# Designing a nanobody against a RelE/ParE family toxin

The target, a bacterial type II toxin-antitoxin system RelE/ParE family toxin: MTYKIEILPSAWEDLKKIQDYYMIQFDLQTAKKVSNGIMNTIERLEDFPDSGSMTPDDWLNEQGYRMVISKKHVAIYRKIEDAIYIYHIADTQREYTKLFY

The starting binder, a 122-residue nanobody (VHH): ELQLVESGGGLVQAGGSLTVSCAASGRPLSYFSMAWSRQAPGKERELVAGITILGVTDYADTVKGRFTISRDNAKNTLYLQMNSLKPEDTAMYYCAADRDGKATGPTDFDYWGQGTQVTVSG

This is the structural model for those sequences.
Amino acid sequence: MTYKIEILPSAWEDLKKIQDYYMIQFDLQTAKKVSNGIMNTIERLEDFPDSGSMTPDDWLNEQGYRMVISKKHVAIYRKIEDAIYIYHIADTQREYTKLFY
Amino acid sequence: ELQLVESGGGLVQAGGSLTVSCAASGRPLSYFSMAWSRQAPGKERELVAGITILGVTDYADTVKGRFTISRDNAKNTLYLQMNSLKPEDTAMYYCAADRDGKATGPTDFDYWGQGTQVTVSG
């Protein structure tokens, strides 16, 4: 394992909101598939820390933020030394970069 | 690779309580949906309790109100607290992990422990 993943409290809360949404709109099984899918995408950053793309926000990109996509969701992260910090997880159709302002 | 080791099984009288534990190593439990399954001799394995990566629990009807699943990600450990035990609860109890969230049945899990025996007398 090359990089340590640190899921910040803000991202844990985001993931909980996503799980809760899918539980209400569908069922627990669907919510599990979505949340585990997002976590699998994040986990791959341990080995592929540079696999993320630029965000649509130039300021965030200058600060080192990148993003990875799991179907309908984006996880926004930054690599600092030998760790990866996950800041937010959001629906790709939202203005997700505004979560940082 | 995730490895799971159960402990805490034993003999207990009907009406008693017991907690079994599942210690995980190799990977953080926080990446996995977790469950307890059980199998009595000559019977099919059955799903007892599940818990999502975010702490939502579900239970088989036969154990609702008596059993509690919980996880402690800091200790990398899954628990099953069993109260009001009955002879019908006698079984080998298995810890299981589901990486993709796709498990729906008692044998659909990606990782398994060796099991711990719970025997309820009386």
């Amino acid at each position: 394992m090359t990089y340590k993943i640190e899921i910040l409290p803000s991202a844990w809360e985001d993931l909980k909101k996503i799980q809760d949404y899918y539980m209400i709109q569908f069922d627990l099984q669907t919510a599990k598939k979505v949340s585990n899918g997002i976590m699998n995408t994040i986990e791959r950053l341990e080995d592929f820390p540079d696999s993320g793309s630029m965000t649509p926000d130039d300021w965030l990109n200058e600060q080192g933020y990148r993003m990875v996509i799991s179907k309908k969701h984006v996880a926004i992260y930054r690599k600092i030394e030998d760790a990866i910090y996950i800041y937010h997880i959001a629906d790709t159709q939202r203005e997700y970069t505004k979560l940082f302002y | 690779e995730l490895q799971l080791v159960e402990s805490g099984g034993g003999l207990v009288q009907a009406g008693g309580s017991l907690t079994v534990s599942c210690a995980a190593s190799g990977r953080p439990l926080s990446y996995f949906s977790m469950a307890w399954s059980r199998q009595a001799p000559g019977k099919e394995r059955e799903l007892v309790a599940g818990i999502t990566i975010l702490g939502v629990t579900d239970y088989a009807d036969t154990v609702k109100g008596r059993f509690t699943i919980s996880r402690d990600n800091a200790k990398n450990t899954l628990y099953l607290q069993m109260n009001s035990l009955k002879p019908e609860d006698t079984a080998m109890y298995y810890c299981a992990a589901d990486r993709d969230g796709k498990a729906t049945g008692p044998t659909d899990f990606d990782y398994w422990g060796q099991g711990t025996q719970v025997t309820v007398s009386g």

The site is mostly helical. The target offers nonpolar side chains (Trp12, Leu15, Met23, Leu28, Met39 and, on a strand, Ile5), a polar and basic stretch (Gln29, Lys32, Lys33, Asn36, Asn40) and an acidic patch (Glu43, Glu46). The starting binder reaches the site with all three binding loops, CDR1, CDR2 and CDR3. Numbering is sequential along each chain and follows no antibody scheme.

All structures and binding effects here are computed, not measured in a laboratory.

## Trial 1: position 31

A CDR1 mutation, phenylalanine in place of Tyr31 in the binder, is predicted to leave binding about as it is. Both rings lie against target Met39 and Glu43. Removing the hydroxyl costs a hydrogen bond to target Glu46, while the ring gains target Ile5 and binder Ile53 gains target Trp12, so the changes may offset each other. The starting design remains the running best.

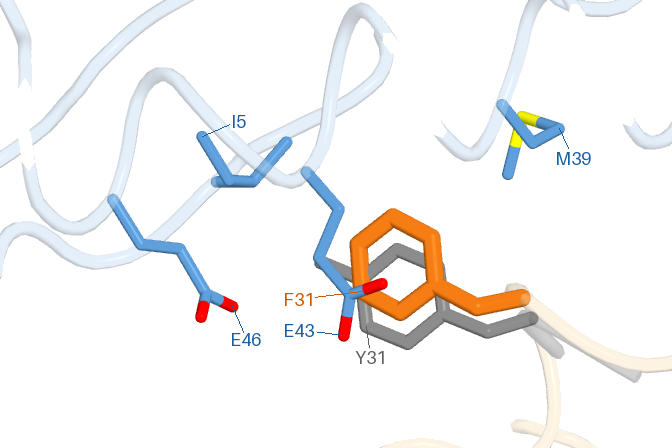
Phenylalanine (orange) in place of binder Tyr31 (gray), with target Ile5, Met39, Glu43 and Glu46 in blue. In every panel, a dashed line is a polar contact in that particular model; the text follows the consensus of the predictions, so the two can differ.

## Trial 2: positions 98, 103 and 107

With glutamate in place of Asp98, glycine in place of Ala103 and aspartate in place of Thr107, predicted binding strength seems lower than for the running best. In CDR3, residue 98 trades a backbone hydrogen bond to target Asn36 for a salt bridge with target Lys32. Binder Gly103 hydrogen-bonds to that lysine through its backbone, and position 107 has no lasting contact either way. The lost bond may outweigh these gains, though no mutation is isolated.

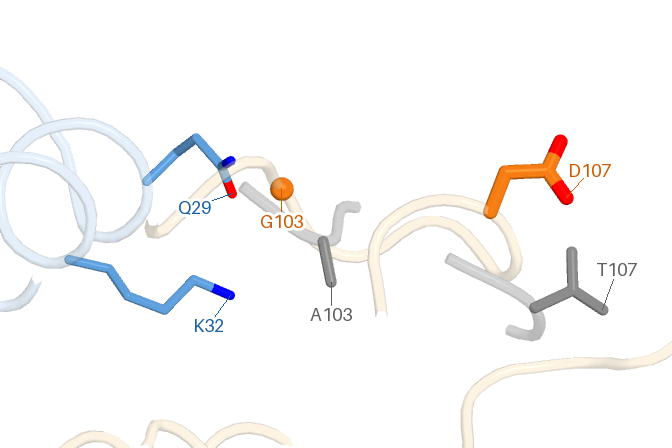
Glycine in place of binder Ala103 and aspartate in place of Thr107, with target Gln29 and Lys32.

## Trial 3: positions 31, 102 and 109

Phenylalanine in place of Tyr31, threonine in place of Lys102 and tyrosine in place of Phe109 together seem to enhance predicted affinity. Binder Phe31 again exchanges target Glu46 for Ile5. Residue 102 gives up a backbone hydrogen bond to target Gln29 and rests against target Lys33, while binder Tyr109 grazes target Lys32. That lysine also gains a salt bridge with binder Asp98 and contact with binder Ser33.

Phe31 alone makes little difference, so the gain probably involves the CDR3 mutations, perhaps by removing a positive charge near the target's lysines. All three mutations are carried forward.

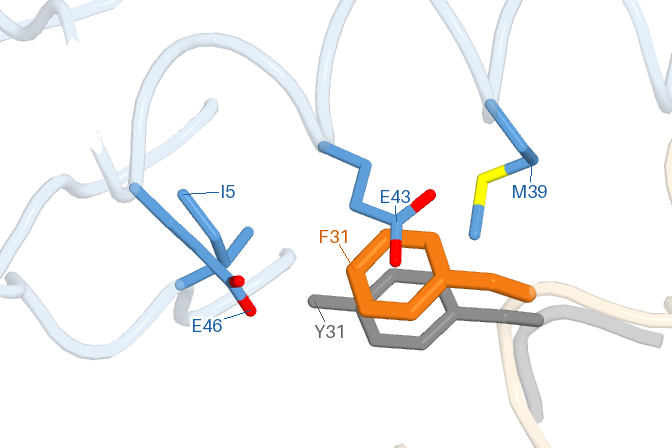
Phenylalanine in place of binder Tyr31, with target Ile5, Met39, Glu43 and Glu46.

## Trial 4: position 54

With valine in place of Leu54, the binder's predicted affinity for the target increases. The shorter CDR2 side chain still meets target Trp12, Leu15, Lys16 and Gln19. Around it, binder Ser30, Thr52 and Ile53 gain packing against target Trp12, Gln19 and Leu15 respectively, although some contacts lapse, including that of binder Ile53 with target Trp12. Valine may let its neighbours settle more closely, and it joins the running best.

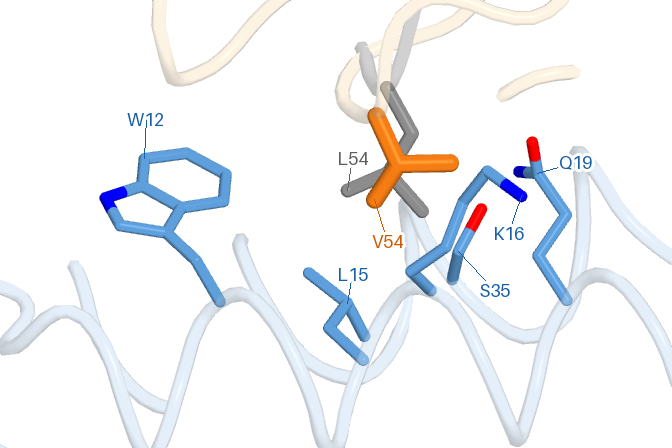
Valine in place of binder Leu54, with target Trp12, Leu15, Lys16 and Gln19.

## Trial 5: positions 27, 56 and 101

Mutations across the loops, alanine in place of Arg27, asparagine in place of Val56 and leucine in place of Gly101, are predicted to weaken binding greatly. In the running best, Arg27 forms salt bridges with target Glu43 and Glu46, Val56 lies against target Lys16 and Met23, and the Gly101 backbone hydrogen-bonds to target Gln29. The variant cannot be placed reliably, so lost charge pairing and nonpolar contact are only plausible causes.

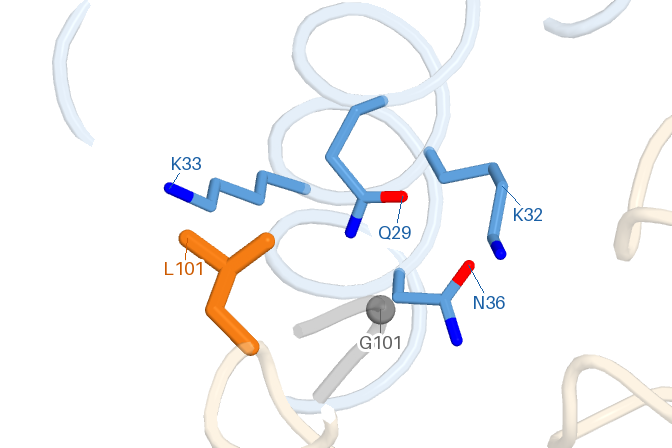
Leucine in place of binder Gly101, laid onto the earlier design's pose, with target Gln29, Lys32, Lys33 and Asn36.

## Trial 6: positions 31, 33 and 102

Computed binding strength with arginine in place of Phe31, alanine in place of Ser33 and serine in place of Thr102 seems far lower than for the running best. Arg31 pairs with target Glu43 and Glu46 but loses target Ile5. Ala33 lacks the hydroxyl that bonds to target Asn36, and Ser102 shifts from target Lys33 to Gln29. Binder Arg27 and Arg99 lose salt bridges to target Glu46 and Glu43 respectively, suggesting that the new arginine competes for partners already taken.

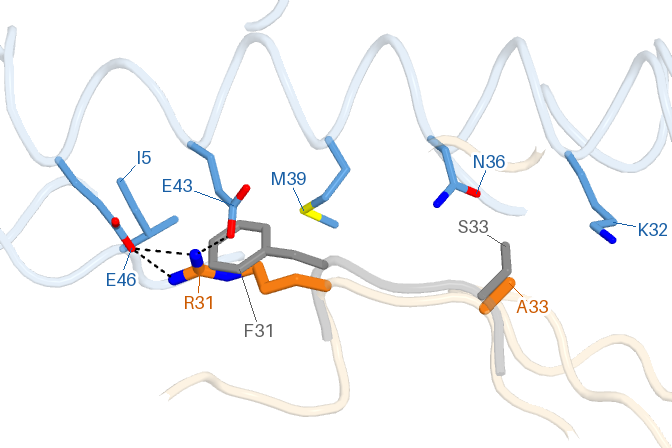
Arginine in place of binder Phe31 and alanine in place of Ser33, with target Ile5, Asn36, Glu43 and Glu46.

## Trial 7: position 29

Isoleucine in place of Leu29 seems to leave predicted affinity intact. Neither isomer makes a lasting contact from this CDR1 position, which fits the result. Binder Ala103 gains a backbone hydrogen bond to target Lys32 without evident benefit, and the running best keeps its leucine.

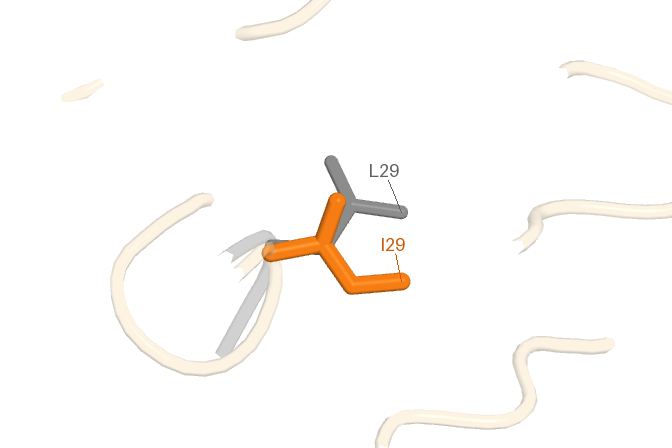
Isoleucine in place of binder Leu29, with no target residue near enough to draw.

## Trial 8: positions 53, 56 and 101

With threonine in place of Ile53, phenylalanine in place of Val56 and glutamate in place of Gly101, modelled affinity decreases sharply. Binder Ile53 normally nestles among target Leu15, Ser35, Asn36 and Met39, where a smaller, polar threonine could fit poorly. A side chain at 101 might also disturb the backbone bond to target Gln29. No dependable bound structure emerges, so the part played by each mutation, Phe56 included, is unknown.

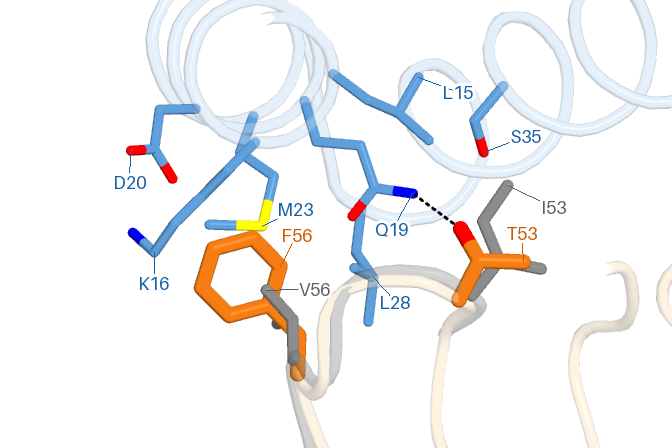
Threonine in place of binder Ile53 and phenylalanine in place of Val56, with target Leu15, Met23, Leu28 and Ser35.

## Trial 9: position 27

A single CDR1 mutation, alanine in place of Arg27 in the binder, is predicted to weaken binding greatly. Alanine has neither the reach nor the charge to pair with target Glu43 and Glu46, and the binder's placement becomes uncertain. The arginine therefore appears to anchor CDR1 at the acidic patch. Its loss could be enough to explain trial 5, without clearing the other mutations there.

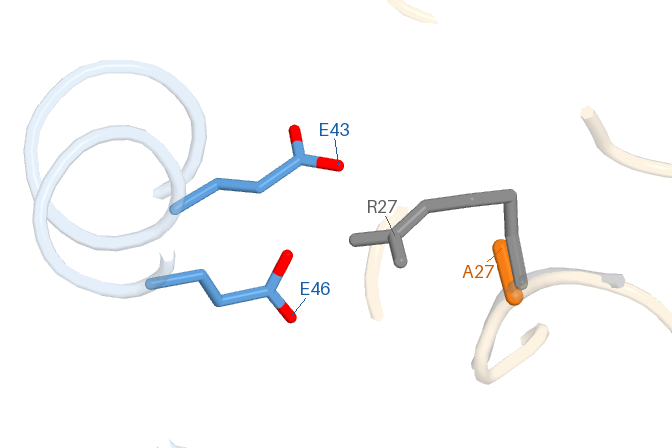
Alanine in place of binder Arg27, laid onto the earlier design's pose, with target Glu43 and Glu46.

## Trial 10: positions 53, 99 and 102

With aspartate in place of Ile53, tyrosine in place of Arg99 and aspartate in place of Thr102, predicted binding strength seems far below that of the running best. The new contacts cannot be established. Judging from the old ones, Asp53 would bury a charge beside target Leu15 and Met39, and Tyr99 could not keep the salt bridge to target Glu43. Any attraction between binder Asp102 and target Lys33 apparently fails to compensate.

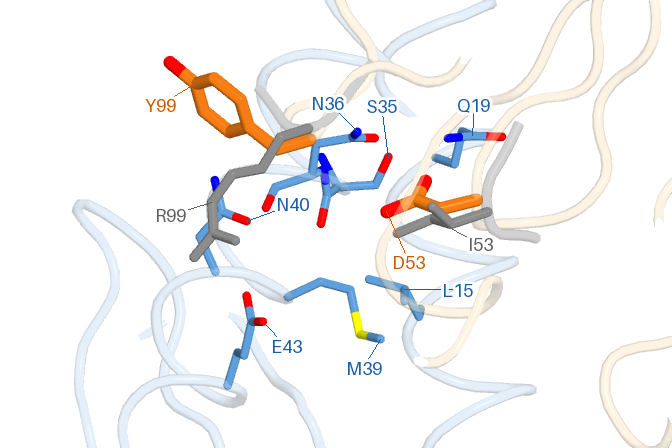
Tyrosine in place of binder Arg99 and aspartate in place of Ile53, laid onto the earlier design's pose, with target Leu15, Asn36, Met39 and Glu43.

## Trial 11: positions 27, 31 and 53

Aspartate in place of Arg27, asparagine in place of Phe31 and valine in place of Ile53 seem to diminish predicted affinity severely. Asp27 puts a negative charge near target Glu43, probably turning attraction into repulsion. Asn31 hydrogen-bonds to that glutamate but gives up target Ile5 and Met39. Val53 keeps target Ser35 and Met39 while losing Leu15 and Asn36, so thinner packing may add to the cost.

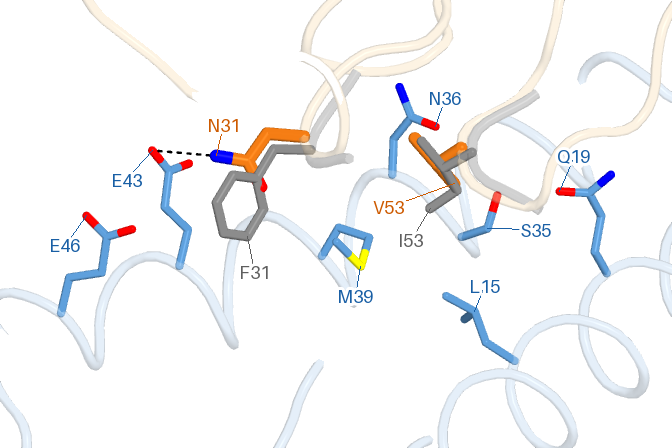
Valine in place of binder Ile53 and asparagine in place of Phe31, with target Leu15, Ser35, Met39 and Glu43.

## Trial 12: positions 32, 56 and 101

With serine in place of Phe32, alanine in place of Val56 and serine in place of Gly101, computed affinity falls steeply. The bound arrangement is too uncertain to read. Binder Phe32 only brushes target Asn36, but its ring may support the loop itself. Ala56 would offer less surface to target Lys16 and Met23, and Ser101 may restrict the backbone that meets target Gln29.

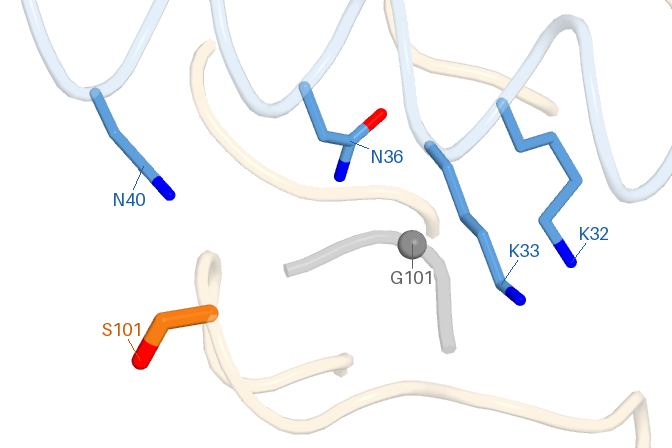
Serine in place of binder Gly101, laid onto the earlier design's pose, with target Lys32, Lys33, Asn36 and Asn40.

## Trial 13: positions 33, 58 and 102

A mutation in each loop, histidine in place of Ser33, tyrosine in place of Asp58 and glutamine in place of Thr102, is predicted to weaken binding greatly. His33 leans on target Lys32 instead of bonding to target Asn36, and binder Asp98 also loses Asn36 while pairing with Lys32. Tyr58 keeps the contact with target Leu28, whereas Gln102 only skims target Gln29 and Lys33. As in trial 2, gaining Lys32 at the expense of Asn36 looks a poor exchange.

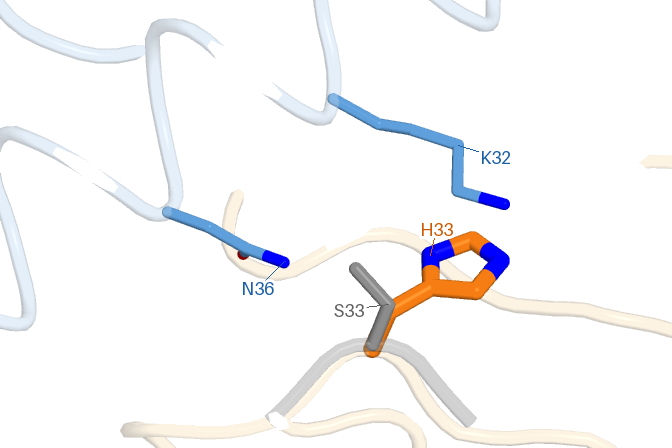
Histidine in place of binder Ser33, with target Lys32 and Asn36.

## Trial 14: positions 33, 52 and 98

Modelled binding strength with threonine in place of Ser33, asparagine in place of Thr52 and threonine in place of Asp98 seems far lower than for the running best. Beforehand, binder Ser33 and the Asp98 backbone hydrogen-bond to target Asn36, and Thr52 does so to target Gln19. The replacements are all polar, so exact geometry may matter more than polarity, but there is no trustworthy structure to check this against.

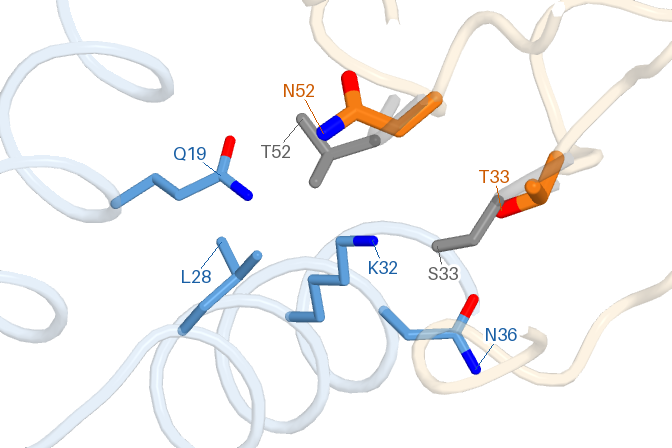
Asparagine in place of binder Thr52 and threonine in place of Ser33, with target Gln19, Lys32 and Asn36.

## Trial 15: positions 101, 102 and 109

Lysine in place of Gly101, tyrosine in place of Thr102 and lysine in place of Tyr109 seem to diminish predicted affinity greatly. Tyr102 stays against target Lys33, but neither new lysine holds a contact, and the bond from position 101 to target Gln29 disappears. Binder Ser33 and Ile53 lose contacts with target Asn36, although binder Asp98 gains bonds to target Lys32 and Asn36. Extra positive charge probably suits this basic stretch poorly.

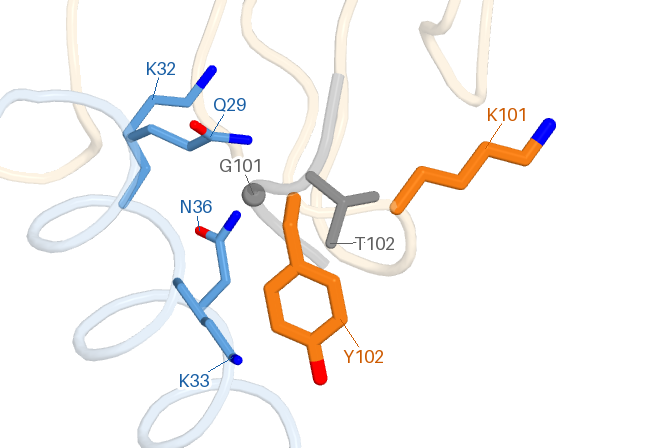
Tyrosine in place of binder Thr102 and lysine in place of Gly101, with target Gln29, Lys32 and Lys33.

## Trial 16: positions 31, 33 and 100

With valine in place of Phe31, tyrosine in place of Ser33 and asparagine in place of Asp100, expected affinity drops sharply. The variant finds no convincing placement, leaving only the old contacts as a guide. Valine may fall short of target Ile5 and Met39, tyrosine may crowd target Asn36, and asparagine could alter the hydrogen bond to target Asn40.

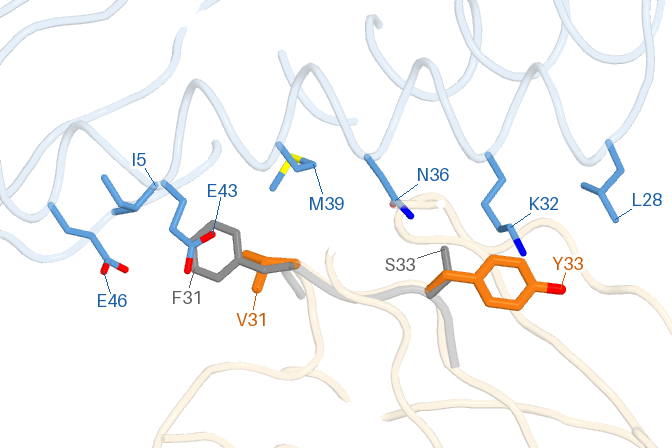
Valine in place of binder Phe31 and tyrosine in place of Ser33, with target Ile5, Lys32, Asn36 and Met39.

## Trial 17: positions 31, 33 and 53

In CDR1 and CDR2, arginine in place of Phe31, alanine in place of Ser33 and leucine in place of Ile53 are predicted to weaken binding greatly. Arg31 preserves the ring's packing partners and pairs with target Glu43 and Glu46, while Leu53 loses target Leu15 and Met39. As in trial 6, binder Arg27 loses target Glu46 and position 33 loses its hydrogen bond to target Asn36. The repeat casts suspicion on the shared mutations without separating them.

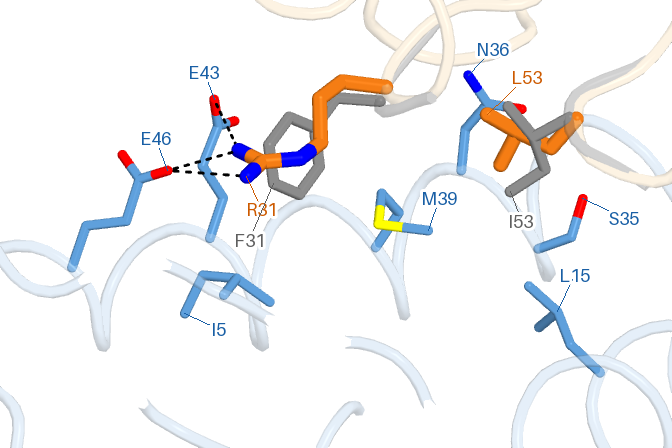
Arginine in place of binder Phe31 and leucine in place of Ile53, with target Leu15, Met39, Glu43 and Glu46.

## Trial 18: positions 28, 29 and 56

With serine in place of Pro28, isoleucine in place of Leu29 and phenylalanine in place of Val56, predicted binding strength seems higher than for the running best. Residue 56 keeps target Met23 and exchanges target Lys16 for Leu28, a suitably nonpolar setting for a ring. Binder Arg99 gains a hydrogen bond to target Asn40, binder Ile53 trades target Leu15 and Ser35 for Trp12, and binder Arg27 lets go of target Glu46.

Binder positions 28 and 29 make no lasting contact before or after. Phe56 is thus a plausible source of the gain, but removing the proline could also help by reshaping CDR1. All three mutations are carried forward.

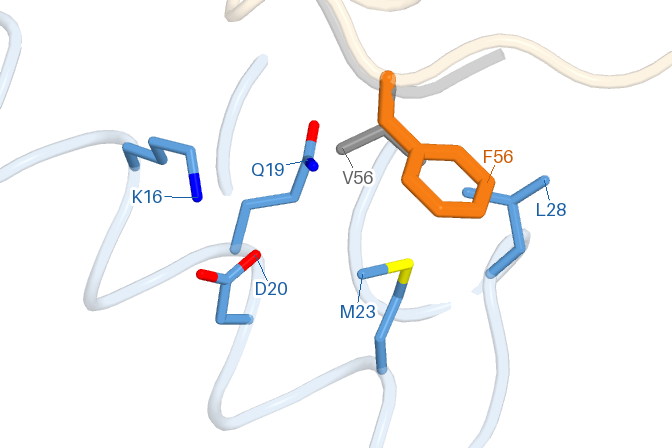
Phenylalanine in place of binder Val56, with target Lys16, Met23 and Leu28.

## Trial 19: positions 31, 54 and 102

Tyrosine in place of Phe31, leucine in place of Val54 and lysine in place of Thr102, all returns to starting residues, seem to diminish predicted affinity. Tyr31 regains its hydrogen bond to target Glu46 but loses target Ile5, and Lys102 moves from target Lys33 back to Gln29. Leu54 reaches target Trp12, while binder Ser30 and Thr52 lose their packing against target Trp12 and Gln19. This is consistent with undoing the gains of trials 3 and 4, and the mutations are not kept.

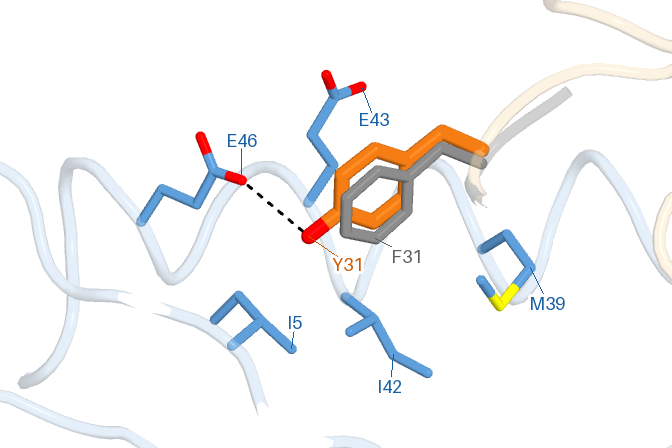
Tyrosine in place of binder Phe31, with target Ile5, Met39, Glu43 and Glu46.

## The final design

The overall best comes from trial 18 and is predicted to bind far better than the start, with a confidently modelled interface. It carries Ser28, Ile29, Phe31, Val54, Phe56, Thr102 and Tyr109.

Final sequence: ELQLVESGGGLVQAGGSLTVSCAASGRSISFFSMAWSRQAPGKERELVAGITIVGFTDYADTVKGRFTISRDNAKNTLYLQMNSLKPEDTAMYYCAADRDGTATGPTDYDYWGQGTQVTVSG

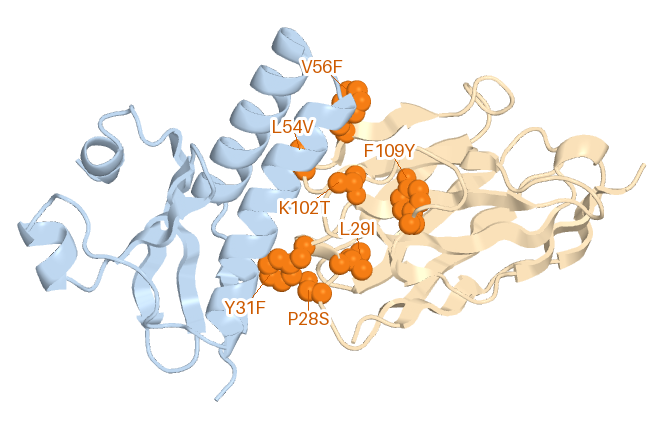
The whole final complex, with the target pale blue, the binder pale orange and side chains that differ from the start as orange spheres.

## What this target wants from a binder

The clearest evidence comes from single mutations: the predictions favor arginine over alanine at binder position 27, facing target Glu43, and compact valine over leucine at 54, against target Leu15, Lys16 and Gln19. At 31, phenylalanine and tyrosine serve about equally beside target Met39.

The remaining preferences are inferred from grouped mutations. For packing, the predictions favor isoleucine at binder position 53 and phenylalanine at 56, the latter over target Met23 and Leu28. For hydrogen bonding, they favor keeping binder Ser33, Asp98, Arg99 and Asp100 around target Asn36 and Asn40, with Arg99 also reaching target Glu43 and binder Thr52 at target Gln19. Glycine at 101 and neutral threonine at 102 appear to suit target Gln29 and Lys33.

The predictions argue against an acid at binder position 27, a polar residue at 53, bulk or a missing hydroxyl at 33, a nonaromatic residue at 31 and extra lysines in CDR3. They also give no support to adding a salt bridge at the cost of the existing hydrogen bonds to target Asn36.